What is the target here, and what is the binder? The target is the middle component of a three-component ABC system from Flavobacteriaceae, and the sequence shown may be only one domain of it. The binder is a nanobody, a single antibody domain that reaches its target mainly through three loops, CDR1, CDR2 and CDR3. No binder described here was ever made or tested: the structures are computed, and every effect on binding is a prediction. Residues are numbered sequentially along each chain shown.

The target's sequence is: MEKIIYLNEIEEYDIMHNNVLGAHSLWEFVKFYSNYHVNKENPDLILLMPVLPIVFSNSTCDLICRRNFNEGSLINALIEDKGIFIGLQKRMEDMSDISFNSLRVAFATNLLSIDNDNFKIAPLTQISPGLQFPQDYSNIISASKRLGAWFAKYEINQITNYLNITF

The nanobody starts as: QVQLQESGGGLVQPGGSLRLSCTASESNGILLRMGWYRQISGKERELVARIHLITGNIDYSDSVKGRFTITRDNTKNTVYLQMNSLKRGDTAVYYCNAVVLMPFSRDSIWGQGTQVTVSS

Here is the predicted structure of the unmutated complex.
Amino acid sequence: MEKIIYLNEIEEYDIMHNNVLGAHSLWEFVKFYSNYHVNKENPDLILLMPVLPIVFSNSTCDLICRRNFNEGSLINALIEDKGIFIGLQKRMEDMSDISFNSLRVAFATNLLSIDNDNFKIAPLTQISPGLQFPQDYSNIISASKRLGAWFAKYEINQITNYLNITF
Amino acid sequence: QVQLQESGGGLVQPGGSLRLSCTASESNGILLRMGWYRQISGKERELVARIHLITGNIDYSDSVKGRFTITRDNTKNTVYLQMNSLKRGDTAVYYCNAVVLMPFSRDSIWGQGTQVTVSS
Repeated sequence: MEKIIYLNEIEEYDIMHNNVLGAHSLWEFVKFYSNYHVNKENPDLILLMPVLPIVFSNSTCDLICRRNFNEGSLINALIEDKGIFIGLQKRMEDMSDISFNSLRVAFATNLLSIDNDNFKIAPLTQISPGLQFPQDYSNIISASKRLGAWFAKYEINQITNYLNITF
Repeated sequence: QVQLQESGGGLVQPGGSLRLSCTASESNGILLRMGWYRQISGKERELVARIHLITGNIDYSDSVKGRFTITRDNTKNTVYLQMNSLKRGDTAVYYCNAVVLMPFSRDSIWGQGTQVTVSS
């Protein structure tokens, strides 16, 4: 049991430095955000900043990755675990380079683009690039989709309130 | 945090050519857009040429189309402005501009300016 705890920490380190996984996760977030938004709008860049901090945390990812896509599911997660986003502000700030490195990969591989004028992040494809990872990252991908669908239903100020963060 | 290093410029006769360069310093941000604006004496700063580094889109002002060419060197964070068939009306201070995405902000950074003088 103690070896499993140490292996999880090593696994999280490897996940956090996998910029291809990060790029794919951000792409899934953006794709689902845009598809679930009532006006099909793309997310502001700032909304991408908490995504990897959330989904690359095993404990937080596990709490969200199998929930329903409707917006009530985010609030239900908060009711069931009031501490689900404790420490997210610091983690988001500490991981900002990781988030930006993943975004660079997403731009370079034509998964994502950014609007010249409004700085919203657009998906360049709806079709998965068919990436194969040696480990099973399906829970991270599933969580990224859910965050996209959930964030699309709220204003930025509501999101920061629910996640207990500031931009 | 991002600083722009400009070079090129100077005095040239009408019909001559000059090449400007602008290099952005390394940062944890993402360079979105780079280009040149110019300020002709007594006038407001105007677009000359710019390139969107993510999409590859290039914009030229009508007054320089066909004469000026903007290019980039992705390995050096550098853009170049080749200015051919220069006219006296091209005399101006040319300012490099970069738009940089930072994790929690967007910065527009300007160079110090480079004098281009087209005169006989």

How does the starting design sit? In the model, CDR3 lies over a largely greasy patch made by the target's helices and strands. The binder's L101 packs against the target's L45, F100, I114 and F119, its P103 against S96 and F100, and its F104 against M49, M92 and F167. Its R106 forms a salt bridge with the target's D44 and also packs on F119. From CDR1, I30 rests on F100, L103, R104 and F107, L32 touches F119, and the backbones of N28 and G29 hydrogen-bond to R104. From CDR2, I54 packs on F107 and I114, while H52 packs on N116 and hydrogen-bonds to it. In each round below, a mutation is tried on the working design, meaning the best one so far.

Does F104H do anything to binding at all? Yes, it is predicted to weaken it, by a large margin, so the starting design remains the working design. F104, in CDR3, packs its ring against the target's M49, M92 and F167. With histidine there, the model no longer settles on a placement it trusts, so no new contacts can be read. A likely reason is that histidine's ring is smaller and more polar, a poorer match for these greasy neighbors.

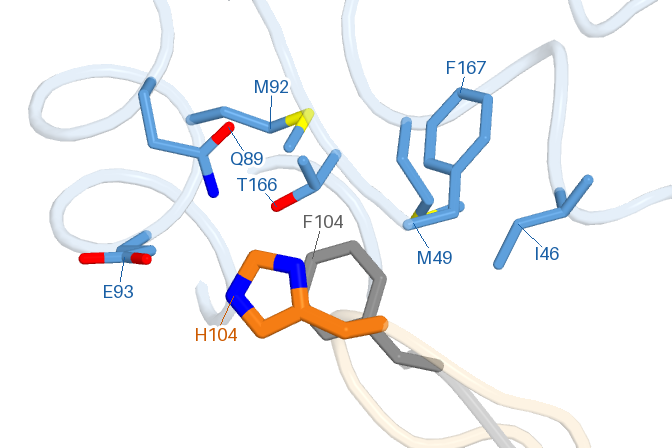
Close-up of F104H, with the old side chain in gray, the new one in orange and the target's I46, M49, Q89, M92, E93, T166 and F167 in blue. The close-ups each come from a single predicted structure, whose polar contacts are dashed; the text follows the consensus of the predictions, so the two can differ.

Is the L101G variant worth synthesizing if the goal is tighter predicted binding? No, it is predicted to bind much worse, and the working design is unchanged. In CDR3, L101 touches four hydrophobic target residues at once: L45, F100, I114 and F119. Glycine has no side chain to offer them, and the model gives no dependable pose for the variant. The loss of that greasy contact probably accounts for much of the predicted drop.

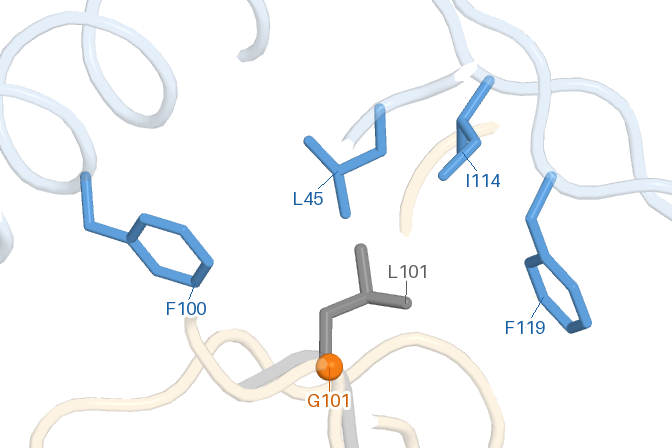
Close-up of L101G, with the target's L45, F100, I114 and F119.

Is binding better after P103L, or not? Not; it is predicted to be far worse, and the mutation is not kept. P103 sits in CDR3 against the target's S96 and F100. Leucine is also hydrophobic, so lost greasiness is not an obvious culprit. Proline is more rigid, and the loop may depend on that, but with no reliable pose for the variant, the contacts cannot settle the matter.

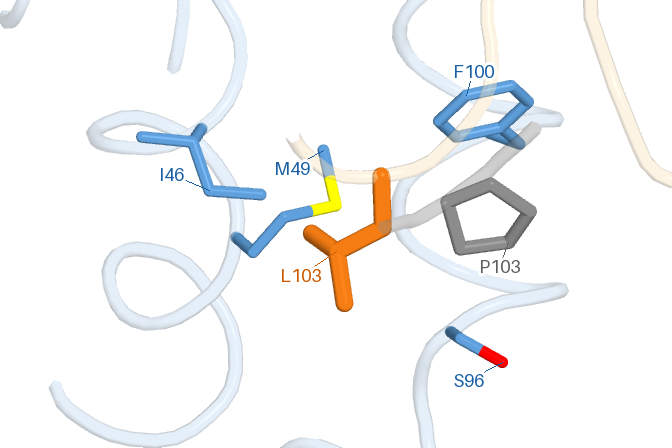
Close-up of P103L, the variant laid onto the earlier design's pose, with the target's I46, M49, S96 and F100.

Will H52Y let the binder engage the target more strongly? Yes, much more strongly, according to the prediction, and the variant becomes the working design. H52, in CDR2, both packs on the target's N116 and hydrogen-bonds to it. Y52 keeps the packing but not the hydrogen bond. Its neighbors join in, however: T55 now packs on N116 and N57 hydrogen-bonds to it. The salt bridge between the binder's R106 and the target's D44 disappears. The predicted net gain may come from tyrosine's larger aromatic surface and the fuller grip on N116, which would have to outweigh that loss.

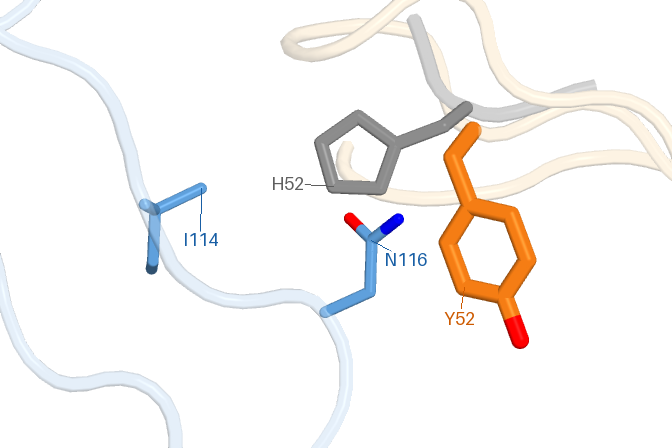
Close-up of H52Y, with the target's I114 and N116.

Does F104E strengthen the binding of the binder to the target? No, binding is predicted to get much weaker, and the working design stands. In that design F104 packs on the target's I46, M49 and M92. Glutamate puts a negative charge where the surroundings are mostly hydrophobic, and no trustworthy pose results. Burying a charge among such side chains is costly, which probably explains the result and agrees with the earlier prediction for polar histidine at this position.

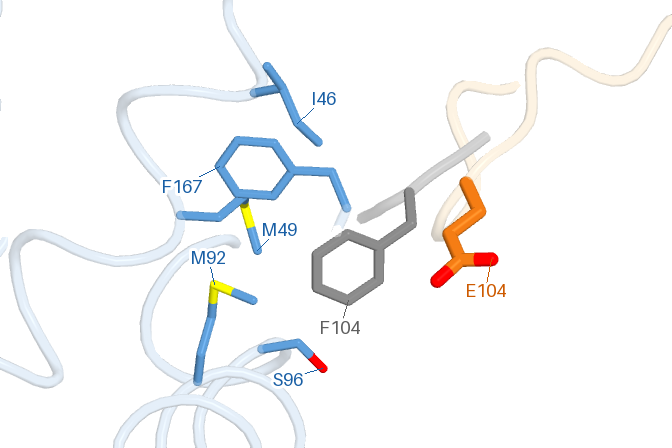
Close-up of F104E, the variant laid onto the earlier design's pose, with the target's I46, M49, M92, S96 and F167.

Which direction does the affinity for the target move with I54R? Downward, by prediction, so the mutation is dropped. I54, in CDR2, packs on the target's F107 and I114. Arginine is long and positively charged, and in the model the binder takes up a different pose, with R54 making only faint contact with I46 and I156. The likely trouble is that a charged side chain is a poor replacement in a greasy spot.

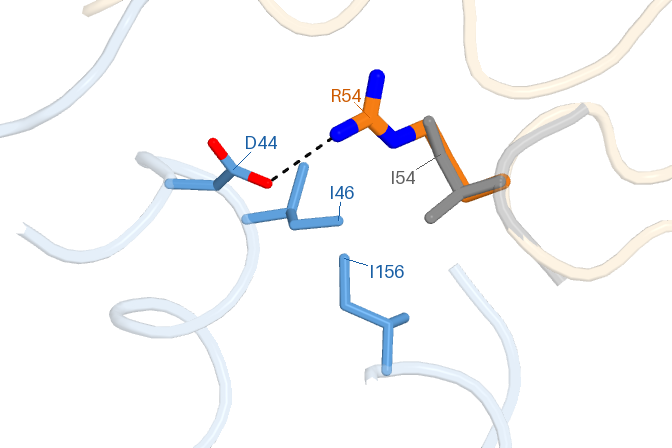
Close-up of I54R, the old binder laid onto the new pose, with the target's D44, I46 and I156.

Does R106S do anything to binding at all? Yes, it is expected to weaken it, and the working design keeps its arginine. Since H52Y, the CDR3 residue R106 no longer bridges to D44, but it still packs on the target's F119. Serine is much shorter and finds no lasting contact on the target. The lost packing is a plausible reason for the predicted decline.

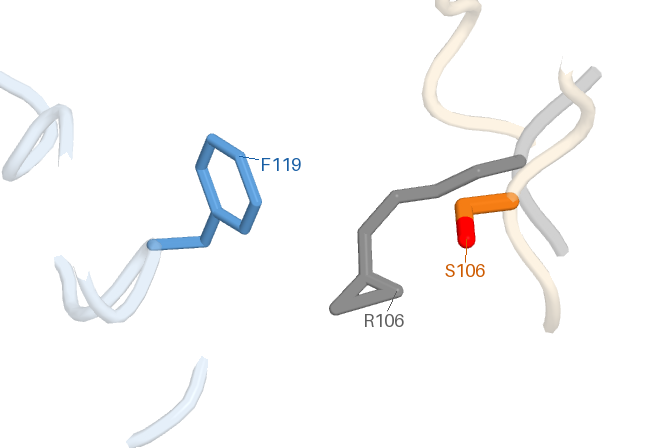
Close-up of R106S, with the target's F119.

Is the T55V variant worth synthesizing if the goal is tighter predicted binding? No, it is predicted to bind worse, and it is set aside. In the working design, T55 in CDR2 hydrogen-bonds to the target's N116 and packs on it. Valine is close to threonine in size but lacks the hydroxyl, and only weak touches to S113, I114 and N116 remain. The missing hydrogen bond seems the likeliest cause.

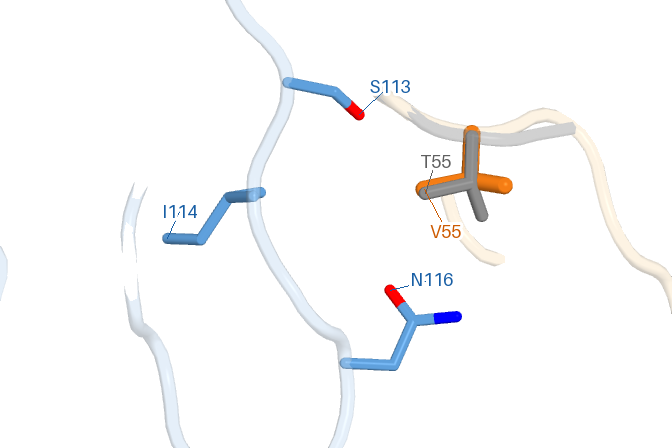
Close-up of T55V, with the target's S113, I114 and N116.

Is binding better after T55G, or not? Not; the prediction is worse, and T55 stays. Glycine removes the side chain altogether, leaving no stable target contact at position 55. The neighboring N57 also loses its hydrogen bond to the target's N116. This fits the inference drawn from valine, that threonine's small polar side chain is useful here.

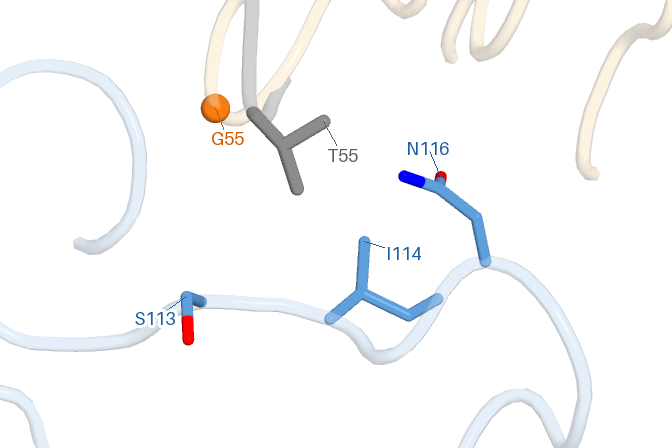
Close-up of T55G, with the target's S113, I114 and N116.

Will Y52Q let the binder engage the target more strongly? No, far less strongly, as modelled, and the working design is kept. Taken alone, the new contact looks good: Q52 packs on the target's N116 and hydrogen-bonds to it, which Y52 does not do. Yet T55 loses both its packing and its hydrogen bond to N116, and N57 loses its hydrogen bond too. One direct bond apparently does not make up for the lost aromatic ring and the neighbors' contacts.

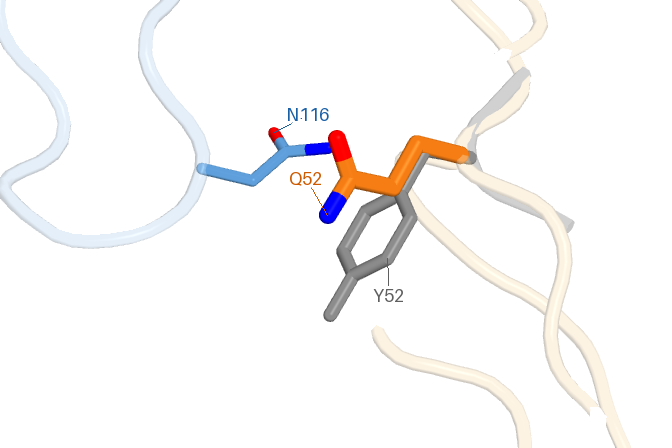
Close-up of Y52Q, with the target's N116.

Does T55H strengthen the binding of the binder to the target? No, binding is predicted to become much weaker, and the mutation is not carried forward. Histidine is polar, but it is bulkier than threonine. H55 packs on the target's S113 instead of holding N116, while I54 loses its packing on I114 and N57 its hydrogen bond to N116. The extra size probably disturbs this stretch of CDR2.

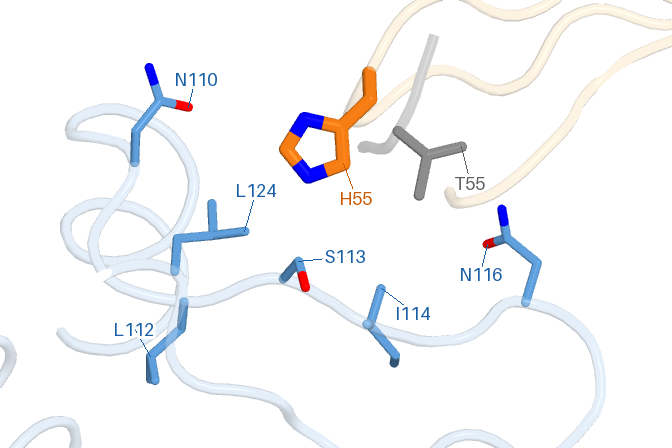
Close-up of T55H, with the target's N110, L112, S113, I114, N116 and L124.

Which direction does the affinity for the target move with Y52F? Downward, the prediction says, so Y52 remains. The two side chains differ only by a hydroxyl, and F52 still packs on the target's N116 just as Y52 does. The listed contacts therefore do not explain the predicted drop. It does suggest that the hydroxyl helps in some way, and that an aromatic ring alone is not enough.

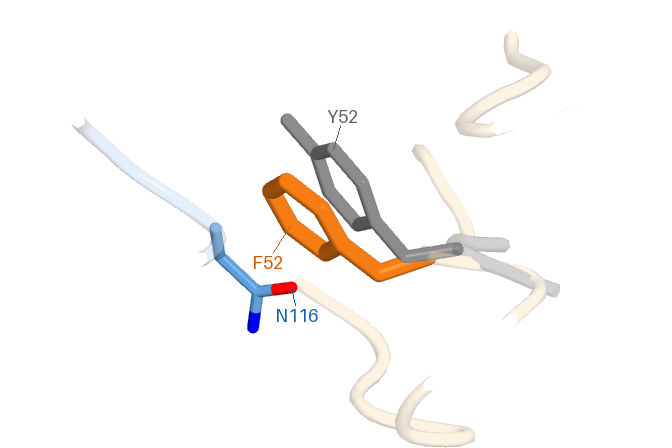
Close-up of Y52F, with the target's N116.

Does N57D do anything to binding at all? Not really; it is predicted to be neutral, and the working design stays as it is. N57, in CDR2, hydrogen-bonds to the target's N116, and D57 does the same. Aspartate is similar in size but carries a negative charge. Since N116 is uncharged, that charge probably has little to gain or lose there.

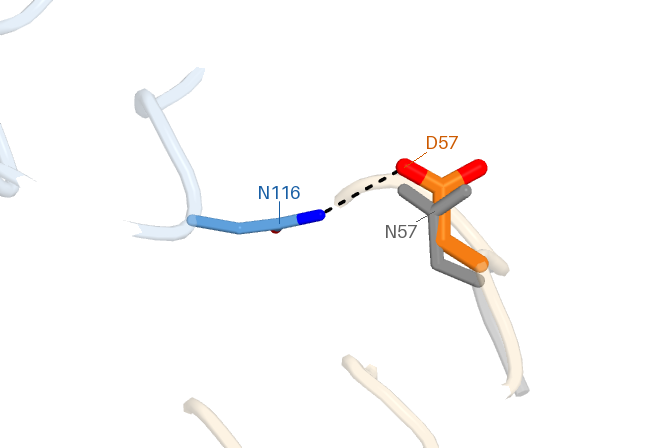
Close-up of N57D, with the target's N116.

Is the I54A variant worth synthesizing if the goal is tighter predicted binding? No, it is predicted to bind far worse, and I54 is retained. Alanine is hydrophobic but much smaller than isoleucine, so it has less to set against the target's F107 and I114. The model finds no pose it can stand behind. Along with the arginine result, this suggests that the position needs bulk as well as greasiness.

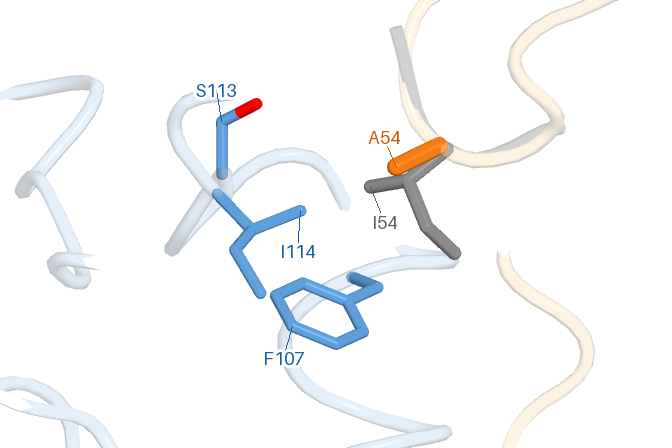
Close-up of I54A, the variant laid onto the earlier design's pose, with the target's F107, S113 and I114.

Is binding better after R106F, or not? Not; it is predicted to be much worse, and R106 stays in place. Phenylalanine might seem a natural partner for the target's F119, on which R106 packs. The variant nonetheless has no reliable pose, so its contacts cannot show what goes wrong. One possibility is that a purely greasy side chain suits this spot poorly, with the acidic D44 close by.

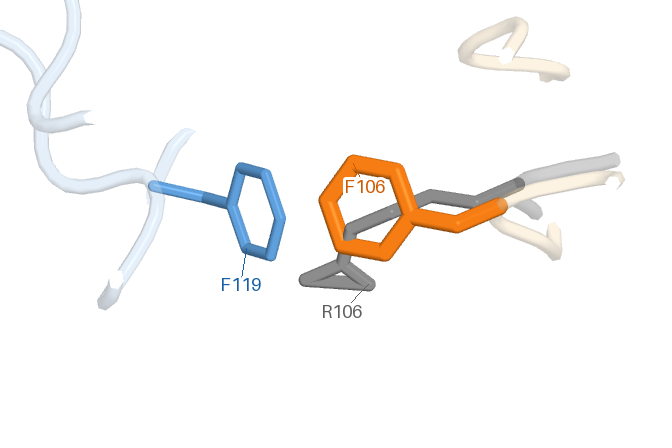
Close-up of R106F, the variant laid onto the earlier design's pose, with the target's F119.

Will L101M let the binder engage the target more strongly? No, about as strongly, by prediction, so the working design does not change. L101 now packs on the target's F100 and F119, and M101 packs on L45 and F100 instead. Methionine is also hydrophobic and of similar bulk, which likely lets it trade one greasy contact for another at little cost.

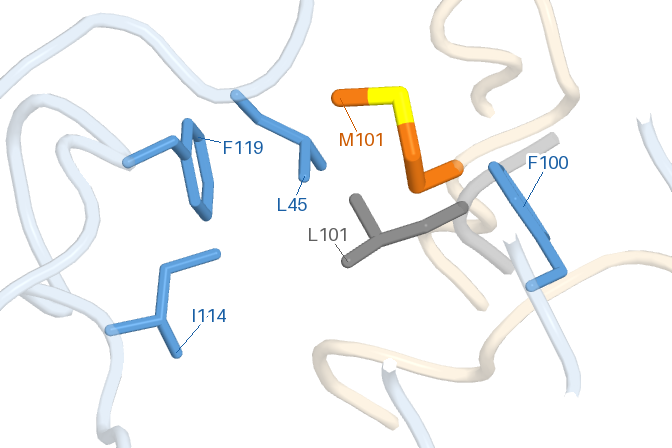
Close-up of L101M, with the target's L45, F100, I114 and F119.

Does R106Y strengthen the binding of the binder to the target? Yes, it is predicted to strengthen it, and the variant becomes the working design. R106 packs only on the target's F119. Y106 keeps that contact, adds packing on D44, L45 and I46, and hydrogen-bonds to D44 and to the backbone of L45 and I46. Elsewhere, N28 gains a hydrogen bond to S96 and packing on F100, and L32 gains packing on L45, while F104 gives up M49. Tyrosine combines a ring with a polar hydroxyl, which probably explains why it is favored where serine and phenylalanine are not.

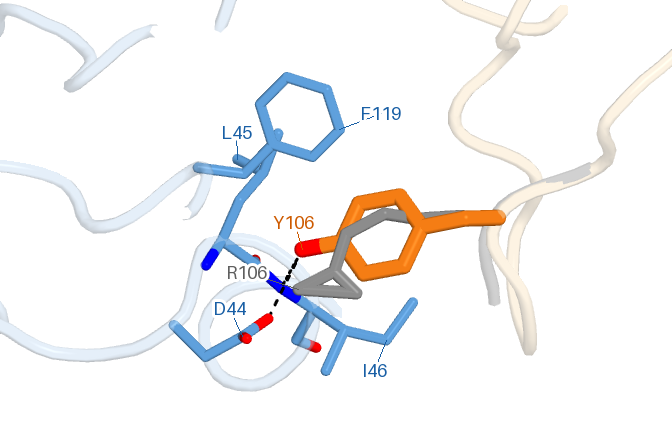
Close-up of R106Y, the old binder laid onto the new pose, with the target's D44, L45, I46 and F119.

Which design comes out best overall? The one carrying H52Y/R106Y, predicted to bind far better than the starting design, with a confidently modelled interface.

The final sequence is: QVQLQESGGGLVQPGGSLRLSCTASESNGILLRMGWYRQISGKERELVARIYLITGNIDYSDSVKGRFTITRDNTKNTVYLQMNSLKRGDTAVYYCNAVVLMPFSYDSIWGQGTQVTVSS

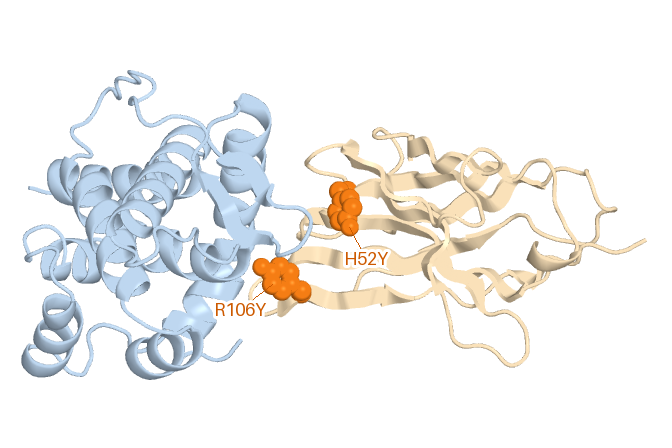
The whole final complex, with the target in pale blue, the binder in pale orange and the side chains that differ from the start as orange spheres.

So what does this target want from a binder? The predictions favor a greasy CDR3 center against the target's helices. Position 101 wants a hydrophobic side chain with some bulk: leucine and methionine are predicted to serve about equally, and glycine poorly. Position 104 favors phenylalanine over polar histidine or charged glutamate. P103 is best left alone, at least in preference to leucine, though the reason is unclear.

And around the target's N116? Here the predictions favor tyrosine at CDR2 position 52, ahead of histidine, glutamine and phenylalanine. Threonine at 55 is favored over valine, glycine and histidine, which points to a side chain that is both small and polar. Position 57 accepts asparagine or aspartate. Between these, I54 supplies greasy bulk for F107 and I114, and neither alanine nor arginine replaces it.

What about the edge near the target's D44? Position 106 favors tyrosine, which can pack and hydrogen-bond together, over arginine, serine or phenylalanine. The things to avoid are charge or lost bulk in the greasy patch, and judging a mutation by its own new bond alone: Y52Q gains one to N116 and is still predicted to bind far worse.